The target was a bacterial methionine aminopeptidase.

Target sequence: MAVKLKSESEMRIMREAGQIVGQTLAALREKVKPGVDVLELEAFVDDEYERRGVGSPFLDYSPAPKYPPYPSRICISVNDELVHGIPKHRLLKEGDIVSMDLGSVWKGYVGDAAITVGVGKVSAQAQDLIDVTSQALAAGIEAAGKAKHLSDICAAIEDAILPSGYSIVRGYGGHGVGRSMHEAPHIPNHRIRFKGIPIRTGLVIALEPMVIVGGPETYECEDGWTVKTVDGSLCCHFEHTIAIREGQPPEVLTLP

Starting minibinder sequence: MDLKNVKKLLDKIEKDPFPGYAPWLQLAFYLDVYLIDSGQDEFSEEEKEVLERLKKQYKRVKAR

Co-folded model of the target and the binder:
Amino acid sequence: MAVKLKSESEMRIMREAGQIVGQTLAALREKVKPGVDVLELEAFVDDEYERRGVGSPFLDYSPAPKYPPYPSRICISVNDELVHGIPKHRLLKEGDIVSMDLGSVWKGYVGDAAITVGVGKVSAQAQDLIDVTSQALAAGIEAAGKAKHLSDICAAIEDAILPSGYSIVRGYGGHGVGRSMHEAPHIPNHRIRFKGIPIRTGLVIALEPMVIVGGPETYECEDGWTVKTVDGSLCCHFEHTIAIREGQPPEVLTLP
Amino acid sequence: MDLKNVKKLLDKIEKDPFPGYAPWLQLAFYLDVYLIDSGQDEFSEEEKEVLERLKKQYKRVKAR
């Protein structure tokens, strides 16, 4: 698929789309406490999006015929659930970690971001995993401001994770964002053999490291969406959508 | 090419008549990553065979 570069006017709209996501995730972070039902977090998103007149790239998403549509505006993945967790009745407990992945559709453009939040006091390992994954995202963003090619970003993300000894999830990664939630390029969270595409002004991408304490193997649950670690170990997901302008730091579109 | 992990994915999908969203996403991911690079590299015979398996499974899963 060809890479789509965005104009300044398109990137301005995408900042609006990204900011909606960032503000909603910031509010959700404050709601994550021991005893909160995952369904309360979902309901907040539903109310906020209806109030603001914002669309969702997740709700009713079906990538192929006969594939069950995604039934929510938000993915909420707890502990050993890596991504795409369908919100359901579940009381969050002290020590859990919860990933919240949220998208918006605003004036025909998509914003996409995720955070992982500890529920009350978390173990030292859980906090380390959150820190490593968050720092990997930051490293990728910093590298994107200096990168000549996609591979520079991929390497920076990998290098931020490797010293931890944690596993990088394979077969998932970042992606281009625009009028569609997923556009070229796909962006591995590990080194690639070739340079990849050149990094040019107007490129808008989501960087999303996904890190597992144990082995990198995952599987899809019977609900058709939720992805879990094979060995039951903790996993963590952070994501920002960023816009590239050569010679400048990337603009993080999904900040509050 | 991440041959080890791509082969693991293909081994699983080829035996599954109804793969879910995650296997479809991983097929799309690997196919896109390697097709973007394919015009500039010298894939080994093994890598070419794996790429053809990726294409075949992506078509099968998308057509369902």

All structures and binding effects described here were computed rather than measured.

## Variant 1: E47A

Engineered into the starting design, the first parent, E47A loosened predicted binding. Glu47, in binder helix 3, had formed a salt bridge with target Arg193. The variant could not be placed reliably on the target, plausibly because alanine cannot supply that charge pairing.

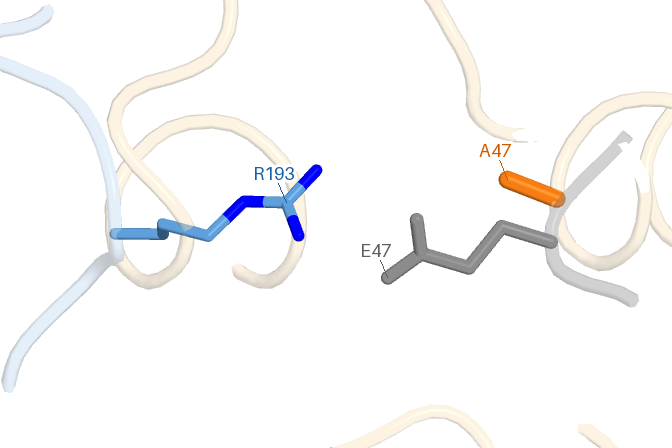
E47A overlaid on the parent's pose near target Arg193, with the old side chain gray, the new one orange and the target blue. In every panel, a dashed line is a polar contact in that particular model; the text follows the consensus of the predictions, so the two can differ.

## Variant 2: D41I and E47Q

Judged against the parent, the D41I/E47Q variant had a looser predicted hold. Binder loop residue Asp41 had made no stable contact, whereas Glu47 had paired with target Arg193. No dependable complex emerged. Loss of the Glu47 charge would fit variant 1, although neither substitution was isolated.

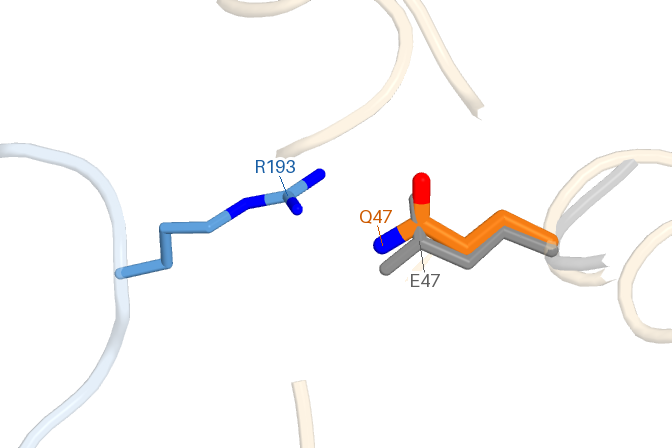
E47Q overlaid on the parent's pose near target Arg193.

## Variant 3: A22S, F29D and R64E

For A22S/F29D/R64E, predicted affinity worsened. In binder helix 2, Ala22 had contacted target Glu220, and Phe29 had rested against target Gly171, Tyr172, His186 and Pro188. The binder's terminal Arg64 had only grazed the target. Burying a charge at position 29 may have been costly, but the variant's binding geometry was uncertain and the cause unresolved.

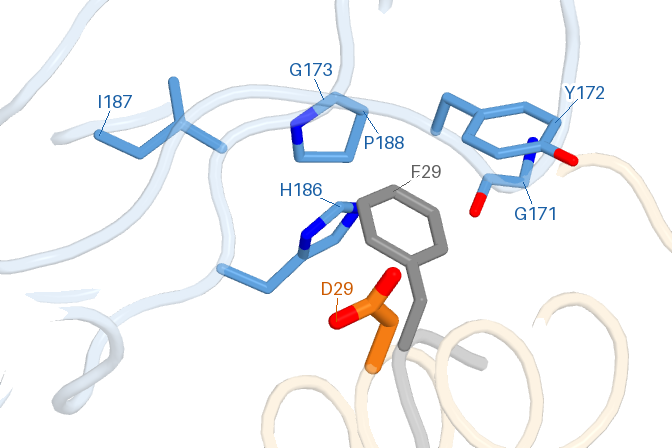
F29D among target Gly171, Tyr172, His186 and Pro188.

## Variant 4: P23A and D41I

When P23A and D41I were introduced, predicted affinity rose. Binder Ile41 packed against target Arg193 and Phe194, and binder Val33 also reached Phe194. Ala23 made no lasting contact, though replacing proline may have steadied binder helix 2. Either substitution could have contributed, and both were carried forward in the new parent.

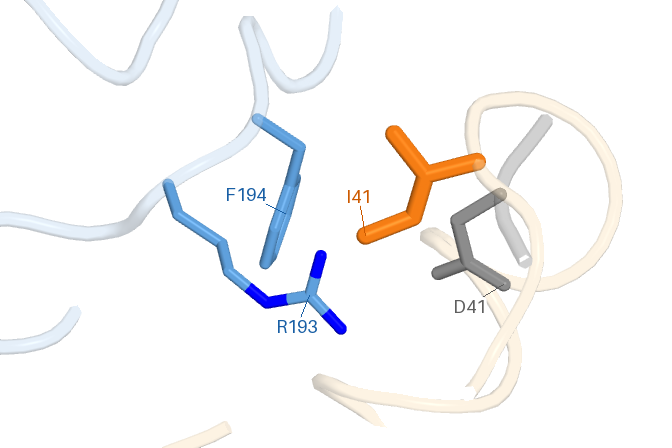
D41I beside target Arg193 and Phe194.

## Variant 5: F29N

Following F29N, predicted binding was essentially unaltered. Binder Phe29 had lain across target Gly171 to Gly173 and His186 to Pro188. Asn29 covered less surface but hydrogen-bonded to target His186 and the Gly171 backbone, while binder Tyr30 lost its bond to that backbone. Gains and losses apparently balanced, and the parent was retained.

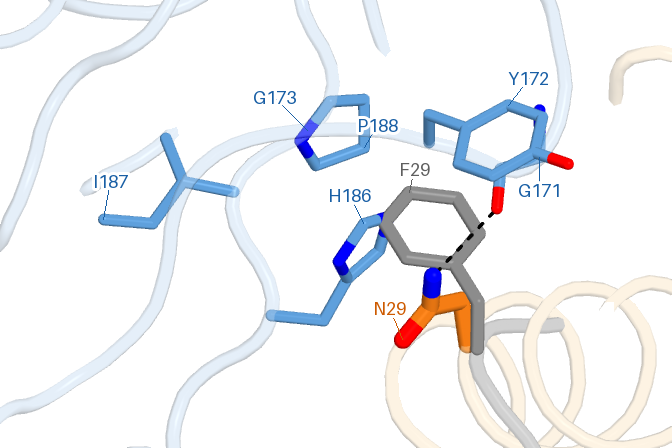
F29N among target Gly171, Tyr172, His186 and Pro188.

## Variant 6: Q26R

The Q26R variant was predicted to bind far less avidly than the parent. Gln26, in binder helix 2, had hydrogen-bonded to the target's Arg170 backbone and packed against its Gly171 and Tyr172. No reliable binding mode was found, suggesting that this parent accommodated the longer, charged side chain poorly.

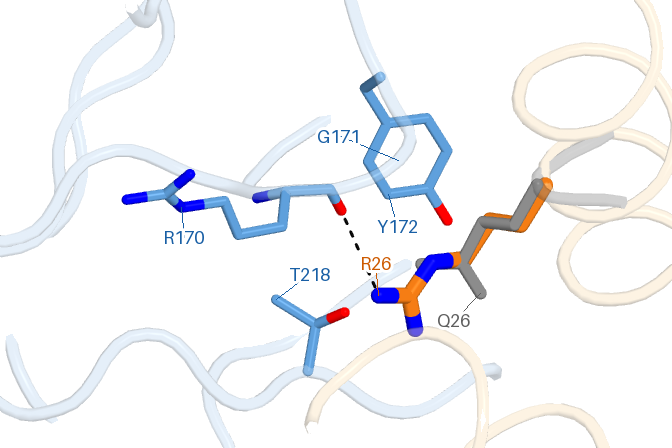
Q26R near target Arg170, Gly171 and Tyr172.

## Variant 7: N5Q, W24D and R64E

Built into the parent, N5Q, W24D and R64E loosened modelled binding. Binder Gln5 stayed against target Arg170, and binder Asp24 and Glu64 both formed salt bridges with target Lys66. These apparently failed to offset the losses, which included binder Trp24 packing against target Pro63 and the salt bridge from binder Lys8 to target Glu217.

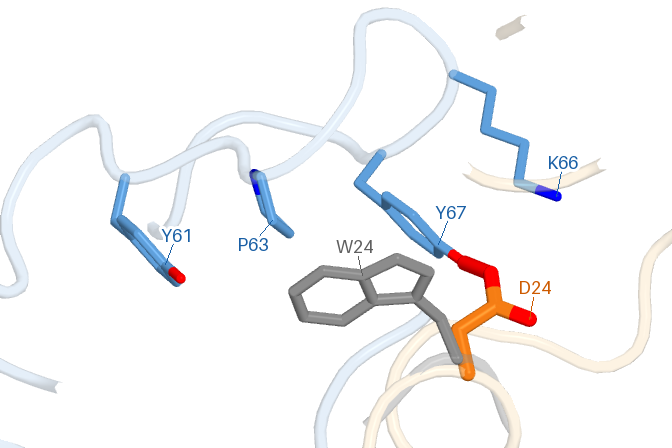
W24D near target Pro63, Lys66 and Tyr67.

## Variant 8: Y21F, F29N and R64Q

Relative to the parent, the predicted hold of Y21F/F29N/R64Q was neither firmer nor looser. Binder Phe21 kept the contacts with target Tyr61, Pro63, Tyr67 and Trp225, suggesting that the hydroxyl was dispensable. Binder Asn29 bonded as in variant 5, and Gln64 remained against target Lys66. None was carried forward.

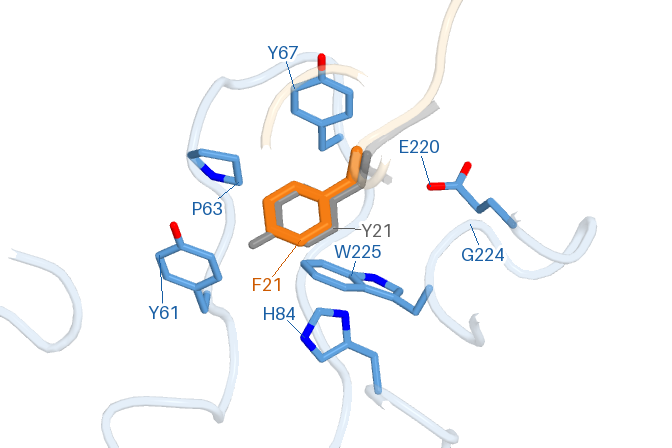
Y21F among target Tyr61, Pro63, Tyr67 and Trp225.

## Variant 9: N5E, Q26A and A63S

With N5E/Q26A/A63S, computed affinity worsened greatly. Alanine removed the binder Gln26 amide that had bonded to the target Arg170 backbone, and Glu5 added charge where binder Asn5 had met the same arginine. Binder Ala63 had merely brushed target Lys66. The complex could not be modelled with confidence, and the individual effects remained unresolved.

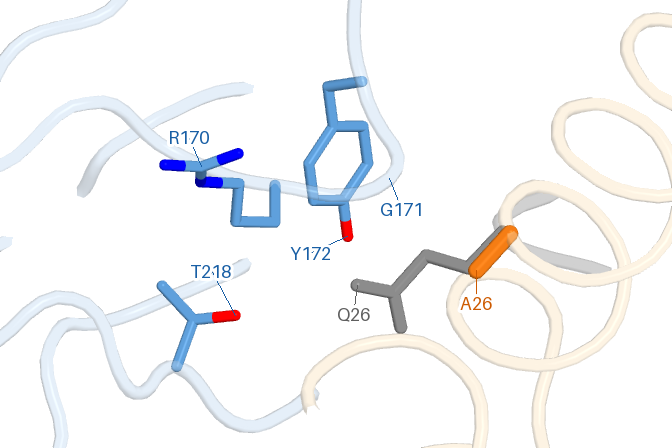
Q26A near target Arg170, Gly171 and Tyr172.

## Variant 10: D2E

When D2E was placed in the binder's N-terminal loop, predicted affinity fell. Glu2 kept the salt bridge with target Arg170 and added a hydrogen bond to target His190, while binder Val61 lost a backbone bond to target Lys66. The local contacts did not explain the decline.

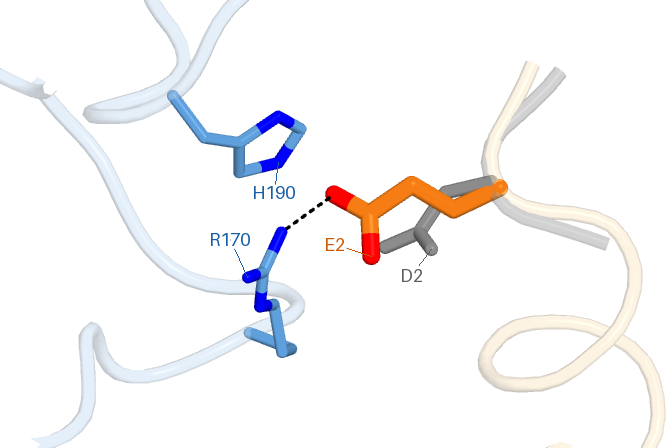
D2E beside target Arg170 and His190.

## Variant 11: F29W

Following F29W, predicted binding was sharply reduced. Binder Phe29 had fitted against the target loops bearing Tyr172 and His186, whereas the variant had no well-defined placement. The larger indole was probably too bulky for this space.

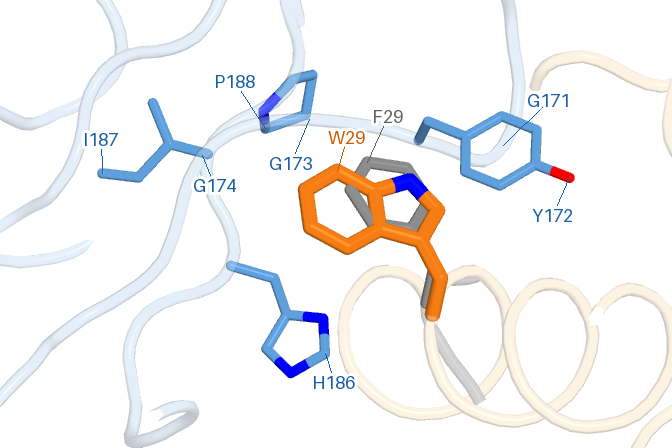
F29W among target Gly171, Tyr172, His186 and Pro188.

## Variant 12: N5V

The N5V variant was expected to bind less avidly than the parent. Val5, in binder helix 1, still touched target Arg170, but binder Asp2 and Val33 lost contact with target His190 and Phe194, respectively. Valine, branched and less suited to helices, may have shifted the binder.

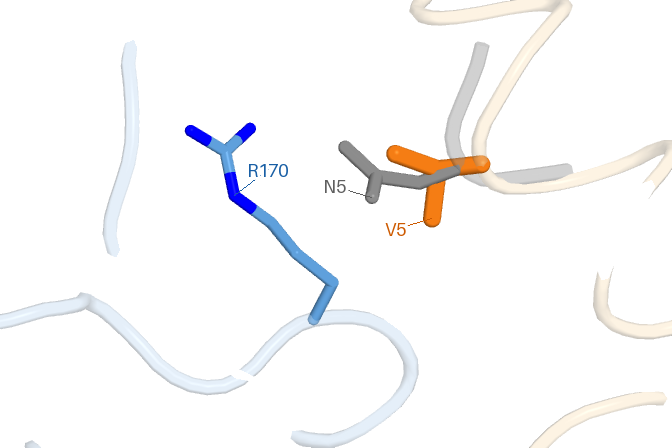
N5V beside target Arg170.

## Variant 13: F29Y

Engineered into the parent, F29Y loosened predicted binding. Binder Tyr29 kept much of the phenylalanine's packing but no longer met target Gly173 or Ile187. Together with F29W, this suggested little room for anything larger than phenylalanine.

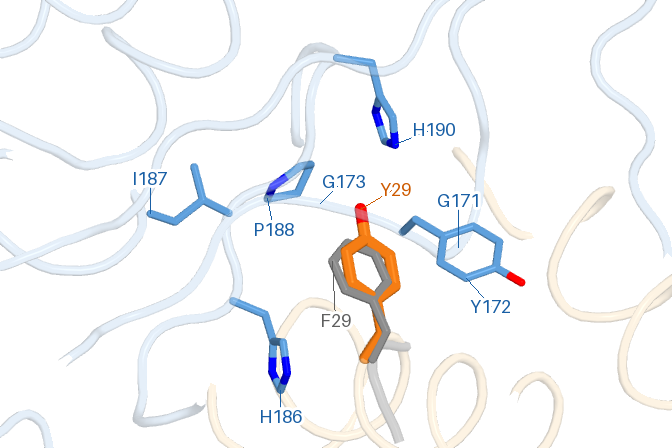
F29Y among target Tyr172, Gly173, His186 and Ile187.

## Variant 14: N5D

Judged against the parent, the modelled hold of N5D was far looser. Binder Asp5 gained a salt bridge with target Arg170, but binder Asp2 lost its own, along with its contact with target His190. Binder Val33 also left target Pro188. The neighboring carboxylates may have competed for one arginine.

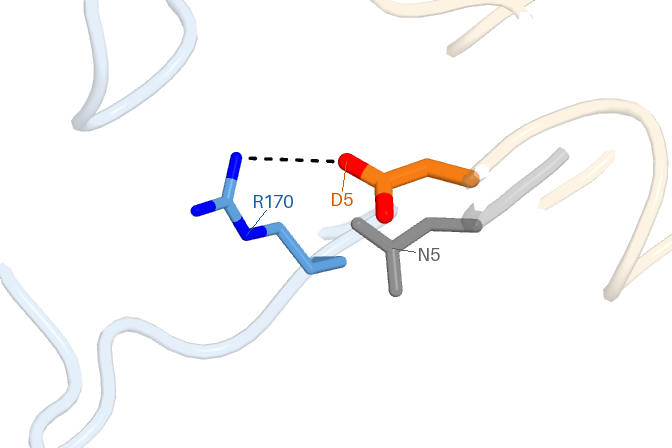
N5D beside target Arg170.

## Variant 15: D37A

For D37A, predicted affinity improved greatly. Ala37, in binder helix 2, lay against target Phe194 as aspartate had, and binder Met1 and Ile36 now joined it. Removing a charge beside the aromatic ring probably let a hydrophobic cluster close around it. This variant became the parent.

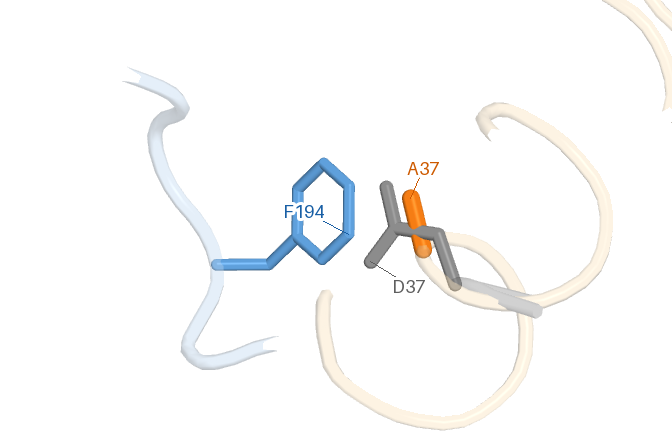
D37A beside target Phe194.

## Variant 16: W24R, Q26R and F29N

The W24R/Q26R/F29N variant was predicted to bind more avidly than the parent. Binder Arg24 kept the contact with target Pro63, Arg26 reproduced the glutamine's interactions, and Asn29 exchanged ring packing for hydrogen bonds to target Gly171 and His186.

Q26R alone had been strongly unfavorable in the previous parent, so its effect appeared to depend on context. The smaller Asn29, about a helical turn away, may have made room, but W24R and the inherited D37A were also present. No single substitution could be credited, and all three were carried forward.

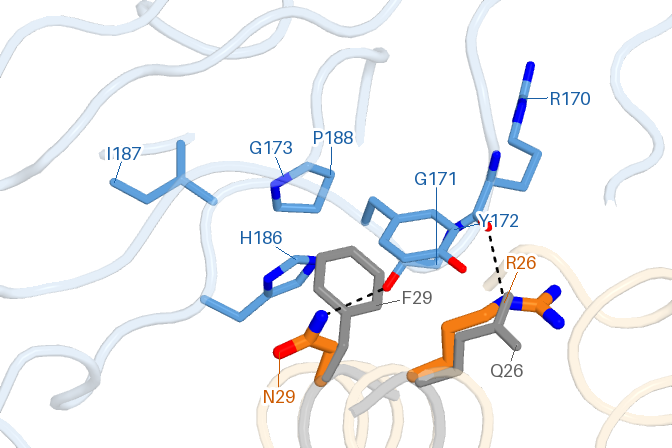
F29N and Q26R near target Arg170, Gly171, Tyr172 and His186.

## Variant 17: R26T

Following R26T, predicted binding was about the same. Binder Thr26 still packed against target Gly171 and Tyr172 but lacked the hydrogen bond to the Arg170 backbone, which thus seemed dispensable in this background. The parent was retained.

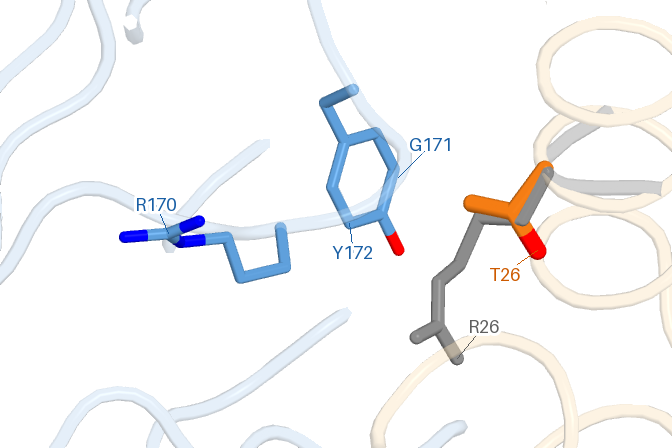
R26T near target Arg170, Gly171 and Tyr172.

## Final design and target preferences

Variant 16 was the best overall, with far stronger predicted binding than the starting design and a confidently modelled interface. It carried P23A, W24R, Q26R, F29N, D37A and D41I.

Final sequence: MDLKNVKKLLDKIEKDPFPGYAARLRLANYLDVYLIASGQIEFSEEEKEVLERLKKQYKRVKAR

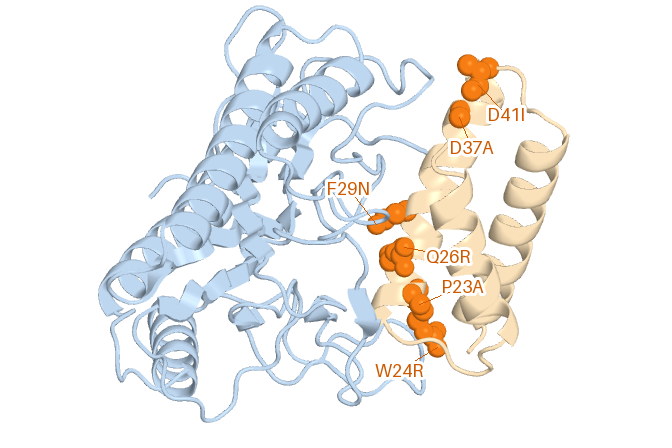
The final complex, with the target pale blue, the binder pale orange and the substituted side chains as orange spheres.

The predictions favored an interface centered on binder helix 2, with nonpolar side chains around target Phe194. Binder Ala37 had the clearest support, and Val33, Ile36 and Ile41 shared that patch. At the helix's other end, either tyrosine or phenylalanine at position 21 fitted among target Tyr61, Tyr67 and Trp225.

Binder position 29 accepted phenylalanine for packing or asparagine for hydrogen bonding, while larger rings were disfavored. At position 26, glutamine suited the Phe29 designs, and arginine or threonine was tolerated alongside Arg24, Asn29 and Ala37.

The predictions also favored keeping binder Asp2 and a neutral Asn5 against target Arg170, and binder Glu47 against target Arg193. They weighed against lengthening Asp2, neutralizing Glu47, or placing an acid at binder position 5 or 37.